The target was a Lysobacter immunity protein 35 domain-containing protein, or possibly one domain of it: MAAIDFEAARHLAQTRIASHAHLGQDEFVLVPEHTRETARGWVFFYNSREFVETGNASAMLAGNGPILVERDGTVIDLPTHCDWEEAIRTP

The starting binder was an antibody Fv: VH: EVQLVQSGAEVKKPGSSVKVSCKASGYTFTKRFLHWVRQAPGQGLEWIGEINPKKGETNYNQKFKDRATLTVDKSTSTAYMELSSLRSEDTAVYYCARLEIHLAEPAGFGIWGQGTLVTVSS VL: DIQMTQSPSSVSASVGDRVTITCKASQGISKYLAWYQQKPGKSPKLLIYAANHRASGVPSRFSDSGSGTDFTLTISSLQPEDFATYFCQQVLSLPFTFGGGTKVEIK

The two are predicted to dock like this:
Amino acid sequence: MAAIDFEAARHLAQTRIASHAHLGQDEFVLVPEHTRETARGWVFFYNSREFVETGNASAMLAGNGPILVERDGTVIDLPTHCDWEEAIRTP
Amino acid sequence: EVQLVQSGAEVKKPGSSVKVSCKASGYTFTKRFLHWVRQAPGQGLEWIGEINPKKGETNYNQKFKDRATLTVDKSTSTAYMELSSLRSEDTAVYYCARLEIHLAEPAGFGIWGQGTLVTVSS
Amino acid sequence: DIQMTQSPSSVSASVGDRVTITCKASQGISKYLAWYQQKPGKSPKLLIYAANHRASGVPSRFSDSGSGTDFTLTISSLQPEDFATYFCQQVLSLPFTFGGGTKVEIK
């Protein structure tokens, strides 16, 4: 299977975070300019649109771990309790 | 360069009010919430509240809700904190600060005003 | 409200010493903790945030560790310019709350 490109990975991450928003939450948005590319794939960061755009502390999400999209298209929710670099060292 | 420049020190009597200003420069004032924090002499820091400069919406620490008022003047890129019914325990340095965001997560206050000493004495 | 308990309240140390400051949250805050340095007469300066990210210009001798409720700031080799008071802050939920501070004094 050929490796996916960044735009395909971004679309997969967007779909994943949209699924997290079905609990009556504010709109969730990626910050794609902060995406980290690694050997495993891409790590995407997201939060509520309000928090990302304004810094409104009352709108920020808790427990919204980054999204790893592996080069084969596998989508993984990373944990929130450690830095993303530590998180991607564990399967 | 992002800066927050505050008004000068004030000496007030108990029962009066104080209004501290915080002028922002180096970024788009309406795009970021501003926060207010105080520090009594020799003490720790205490969060007062935050304001959305675009919409004027506020969130207050419950401790201050009845006495603190946060406002902005968009035309001068200036935020204001007013504290009423002053008591001696309100003697503190008052700071405005901006919350920084890193990788879509809160990072802490990376930009602070220089502080404004408010002394409440008879 | 999330209470932040910081210890010790002060420490007296020599240049070159390893200094460790602890901060405990009354409930889990994941990695959403910030550390500040404050010198006399100055506003606080952000040092470290979000699980060991140093703010711009902060020397590598400053590091933190921990997650959940227990956090530690370490200065690996104390320098004369590190004389200051250090504060932790949770940045998870409003109202934001701070530890009581740790004054580091150079012997």

Binder residues are labelled HC (heavy chain) or LC (light chain) and numbered sequentially along each chain, while unlabelled residues are the target's. The structures and the effect of each change came from computational prediction, not measurement.

The site centred on a largely helical stretch from E50 to S58. HC F33 lay against T54, G55 and N56, while CDR-H3 reached across F51 to H34 and the strand from F45 to N47. CDR-L3 covered A57, S58, M60 and A62, and other LC residues met the loop from T80 to D83. Each design was built on and compared with the best so far, called the incumbent.

The first design made the changes HC E50Q + HC L99V + LC L94Y, and the predicted outcome was a decline in binding. LC L94 in CDR-L3 had rested on A57 and S58, while HC E50 in CDR-H2 and HC L99 in CDR-H3 had only grazed the surface around A57. The variant could not be placed reliably, so its contacts offered no explanation. The starting binder remained the incumbent.

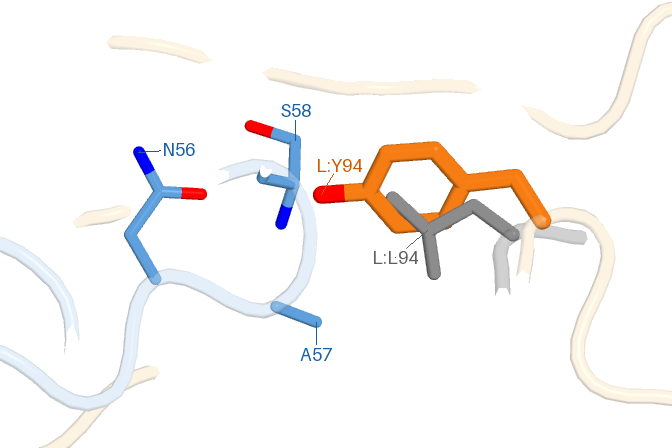
LC L94Y overlaid on the incumbent's pose near N56, A57 and S58, with the old side chain gray, the new one orange and target residues blue. Throughout, dashed lines are the polar contacts of just the one model drawn; a bond that most other predictions lack is treated as absent in the text.

Grafting HC F33W + HC L103G onto the incumbent improved its predicted grip. In CDR-H1, HC W33 kept the phenylalanine's backbone hydrogen bond with T54 and presented a larger ring to T54, G55 and N56. In CDR-H3, HC G103 traded the leucine's packing on H34 and F45 for a backbone hydrogen bond to H34. HC R32 gained contact with T54 and HC I101 with V52, while LC H53 and LC S67 lost their hydrogen bonds to D83 and H81, respectively. Either the broader ring or a more flexible loop might have helped, and both changes were carried forward.

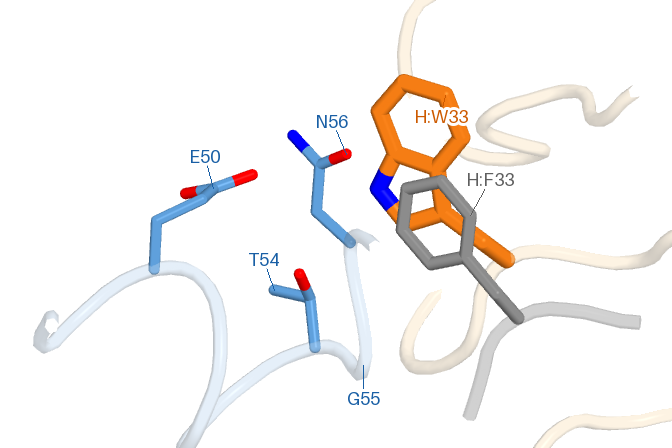
HC F33W beside E50, T54, G55 and N56.

Carrying HC R32Y + HC E105D, the modelled complex appeared less stable than the incumbent. HC R32 in CDR-H1 had leaned on T54, whereas HC E105 in CDR-H3 had merely brushed F45 and F51. No dependable pose emerged to separate losing the arginine from shortening the acidic side chain, and both changes were dropped.

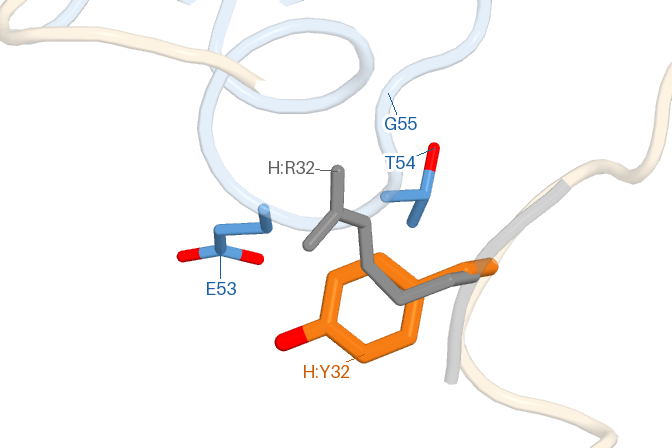
HC R32Y beside E53, T54 and G55.

LC S30N was predicted to be roughly affinity-neutral. The CDR-L1 serine had hydrogen-bonded to the T80 backbone, while the asparagine only skimmed A62 and T80. That bond therefore seemed to contribute little, as is common when water can replace a polar partner. The incumbent stood.

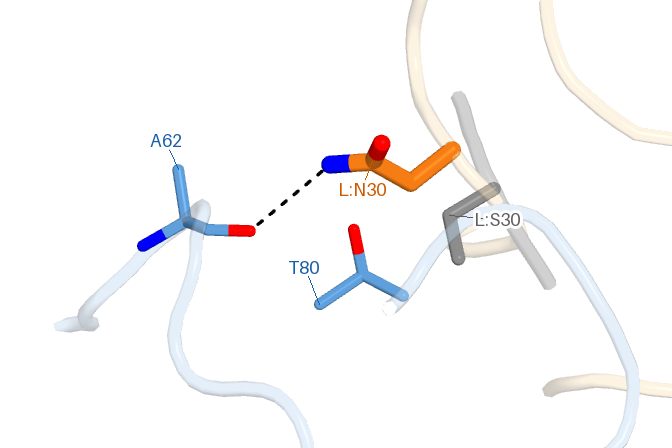
LC S30N beside A62 and T80.

Bearing HC W33N + HC A104G, the binder was predicted to bind far less strongly. HC W33 had covered T54 through N56, and HC A104 in CDR-H3 had nestled against V31, F45 and Y46, with a backbone hydrogen bond to N47. Both changes removed nonpolar surface, a plausible cost, though the variant gave no trustworthy pose to confirm it. Neither was kept.

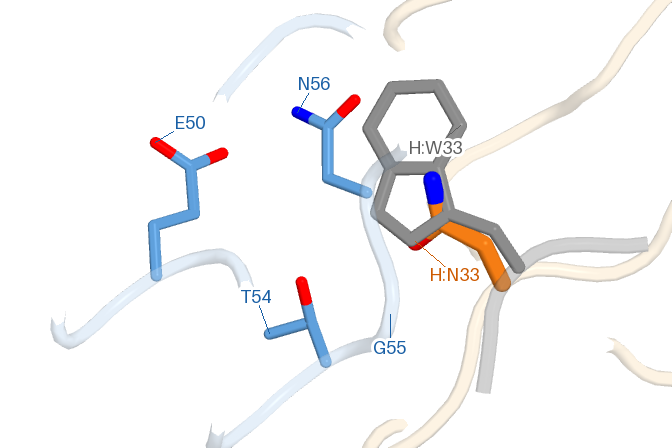
HC W33N beside E50, T54, G55 and N56.

The next design introduced HC E105L + LC V91L + LC L92Y, and predicted binding improved. In CDR-L3, LC Y92 settled onto A62, which the leucine had scarcely reached. HC L105 shed a negative charge but stayed marginal to F51, as LC L91 did to M60. LC Y32 gained packing on M60 and A62, while HC A104 lost V31 and LC F96 lost M60. Aromatic cover over A62 offered one explanation, although no change was isolated. All three entered the incumbent.

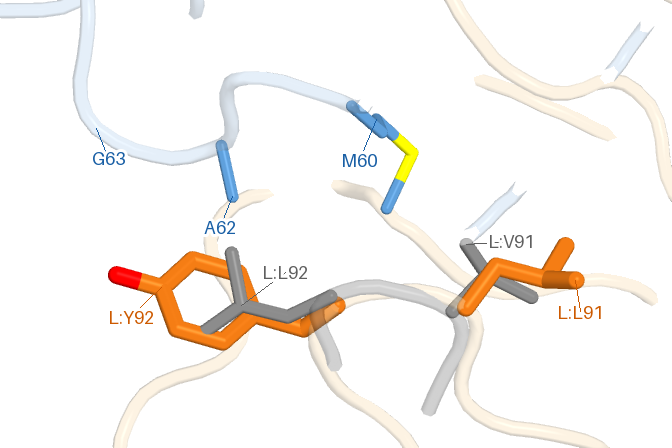
LC L92Y + LC V91L beside M60, A62 and G63.

Grafting HC I101Y onto the incumbent greatly loosened its predicted grip. This CDR-H3 isoleucine had fitted against F51, V52 and G55, a nonpolar patch well suited to a compact hydrocarbon side chain. The tyrosine variant had no reliable pose, so crowding by its long, hydroxyl-tipped ring was only an inference. The isoleucine stayed.

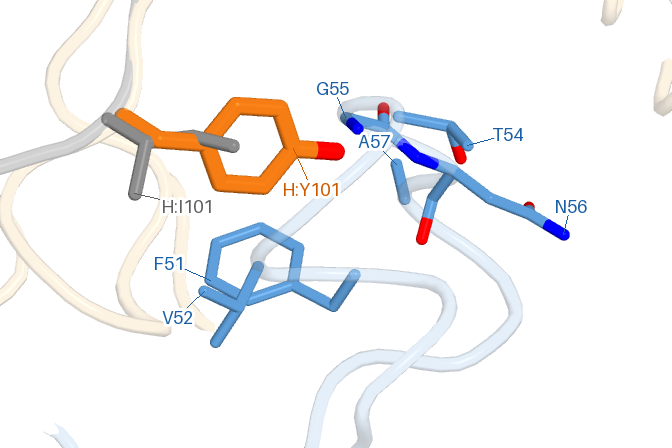
HC I101Y overlaid on the incumbent's pose near F51, V52 and G55.

With LC F96T, the modelled complex appeared much less stable. The CDR-L3 phenylalanine had pressed against A57, whereas the threonine made no lasting contact with the target. A short, polar side chain apparently could not reach and bury the alanine's methyl group as the ring had, and the change was discarded.

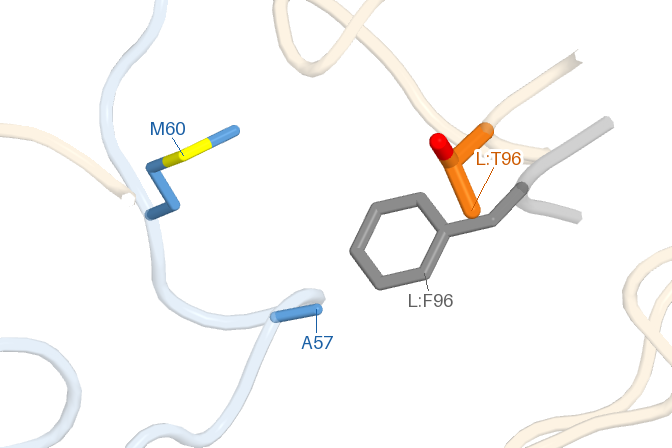
LC F96T beside A57 and M60.

HC G103F was predicted to reduce affinity sharply. The glycine by then made only glancing contact with V31, H34 and V52. The phenylalanine packed against H34, R36 and F45, with a backbone hydrogen bond to H34, and the LC gained contacts at T80, H81 and D83. Meanwhile, HC H102 lost H34 and LC Y32 lost M60. These contacts did not readily explain so large a decline, a reminder that a busier interface need not be a better one. The glycine was retained.

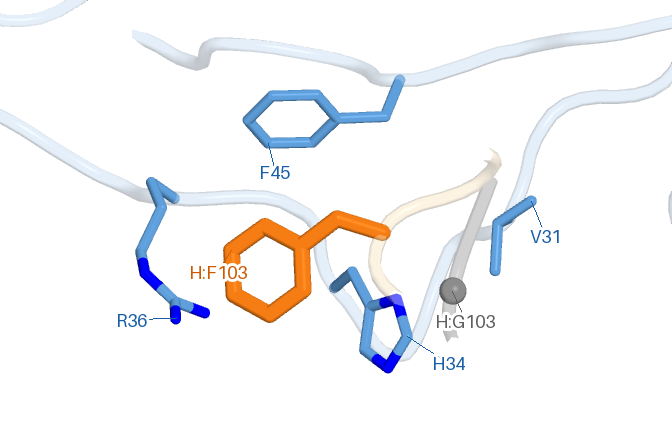
HC G103F beside V31, H34, R36 and F45.

Bearing HC R32Q + HC L105P, the binder was expected to bind far less strongly. HC R32 had rested on T54, and HC L105 had grazed F51. Glutamine removed a charge and proline might have distorted CDR-H3, but no credible pose was available to tell. Both were dropped.

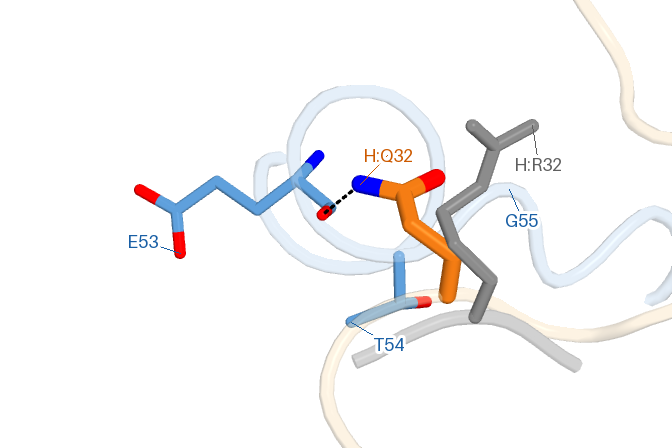
HC R32Q beside E53, T54 and G55.

The next design made the change LC S30I, and the predicted outcome was an improvement in binding. The CDR-L1 serine no longer held a steady contact, whereas the isoleucine packed against T80. Nearby, LC Y32 gained a hydrogen bond to the G63 backbone and gave up M60. Since asparagine had earlier made little difference here, T80 seemed to reward nonpolar contact more than a polar partner. This design became the incumbent.

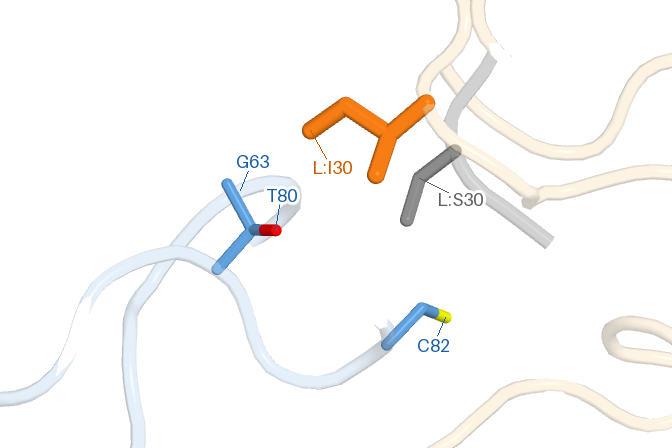
LC S30I beside G63, T80 and C82.

Grafting HC L99Q + HC P106R onto the incumbent greatly weakened its predicted grip. In CDR-H3, HC P106 had sat against F51 and M60, with HC L99 at the fringe of F51, G55 and A57. Polar and charged groups probably suited this greasy surface poorly, but the variant's pose was uncertain. Neither change survived.

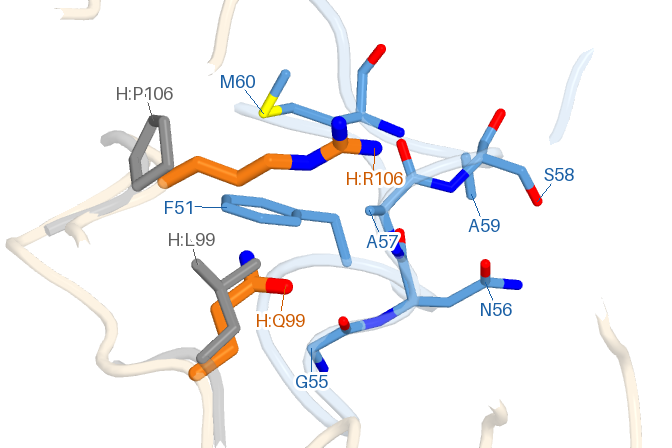
HC P106R + HC L99Q overlaid on the incumbent's pose near F51, G55, A57 and M60.

Carrying HC I101L + HC G103I + LC F96V, the modelled complex appeared far less stable. The changes reshaped the side chain on F51 and V52, added bulk near H34 and removed the ring from A57. No reliable pose resulted. Each position had already proved sensitive alone, so any could have contributed, and the incumbent stood.

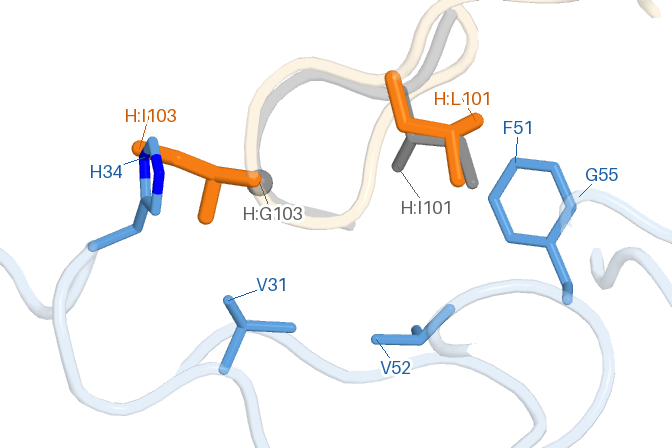
HC I101L + HC G103I overlaid on the incumbent's pose near V31, H34, F51, V52 and G55.

HC R32P + LC K31T was predicted to be strongly affinity-reducing. LC K31 in CDR-L1 had packed against C82 and formed a salt bridge with D83, and the short, neutral threonine kept neither. HC P32 hardly reached T54, and neighbouring HC W33 lost G55. Either loop could have accounted for the decline, and both changes were rejected.

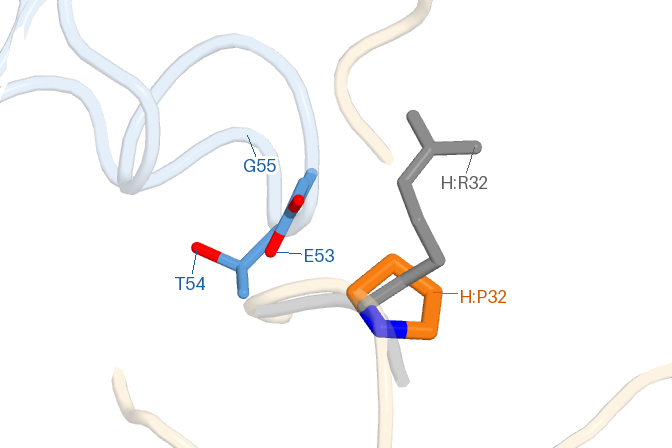
HC R32P beside E53, T54 and G55.

Bearing LC Y92R, the binder was computed to bind less strongly. The arginine replaced packing on A62 with a hydrogen bond to its backbone, while LC Y32 lost its hold on A62 and G63. The tyrosines seemed to work together on this loop, and LC Y92 stayed.

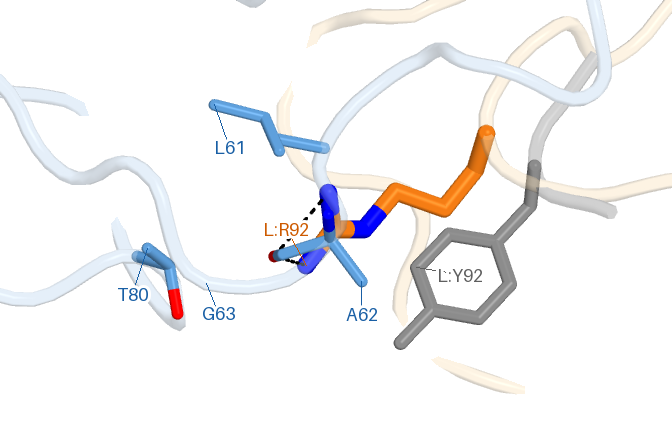
LC Y92R beside L61, A62, G63 and T80.

Another design combined HC R32Y + LC Y32F, and predicted binding declined steeply. HC Y32 still met T54. In CDR-L1, LC F32 packed against M60 and A62 but, lacking a hydroxyl, lost the hydrogen bond to G63. That loss was a plausible cause, although HC R32Y had also featured in an earlier decline. Neither was adopted.

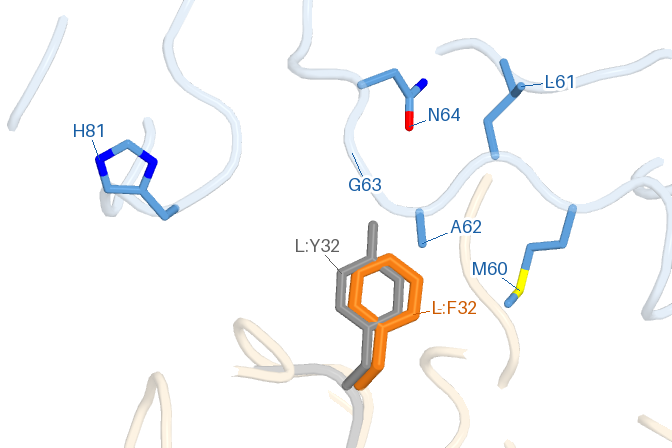
LC Y32F beside M60, A62, G63 and H81.

The best design overall carried HC F33W + HC L103G + HC E105L + LC S30I + LC V91L + LC L92Y. Its predicted binding was far better than the starting binder's, with moderate confidence in the modelled interface.

Its sequence was: VH: EVQLVQSGAEVKKPGSSVKVSCKASGYTFTKRWLHWVRQAPGQGLEWIGEINPKKGETNYNQKFKDRATLTVDKSTSTAYMELSSLRSEDTAVYYCARLEIHGALPAGFGIWGQGTLVTVSS VL: DIQMTQSPSSVSASVGDRVTITCKASQGIIKYLAWYQQKPGKSPKLLIYAANHRASGVPSRFSDSGSGTDFTLTISSLQPEDFATYFCQQLYSLPFTFGGGTKVEIK

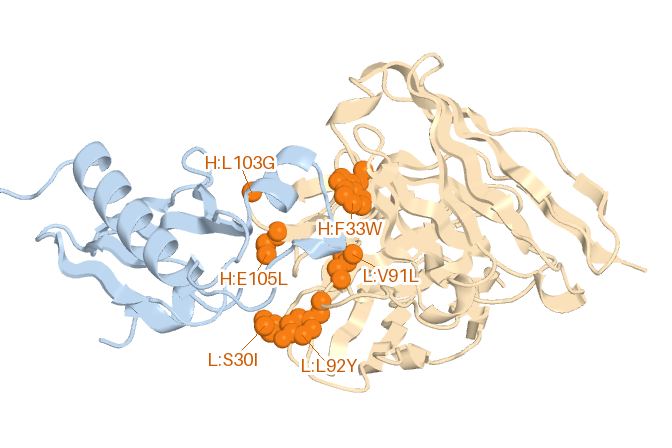
The whole final complex, with the target pale blue, the binder pale orange and side chains that differ from the start as orange spheres.

The predictions favored compact nonpolar side chains in CDR-H3: HC I101 on F51 and V52, HC A104 on F45 and Y46, and HC P106 on F51 and M60. They favored aromatic rings over small target residues, with HC W33 on T54 through N56, LC F96 on A57, and LC Y32 and LC Y92 around A62. The loop from T80 to D83 suited hydrophobic LC I30 beside positive LC K31. Single changes supported HC I101, HC G103, LC I30, LC Y92 and LC F96, while the other preferences, including keeping HC R32, rested on combined changes. The predictions disfavored large rings at HC 101 and HC 103, small side chains at LC 96 and arginine at LC 92.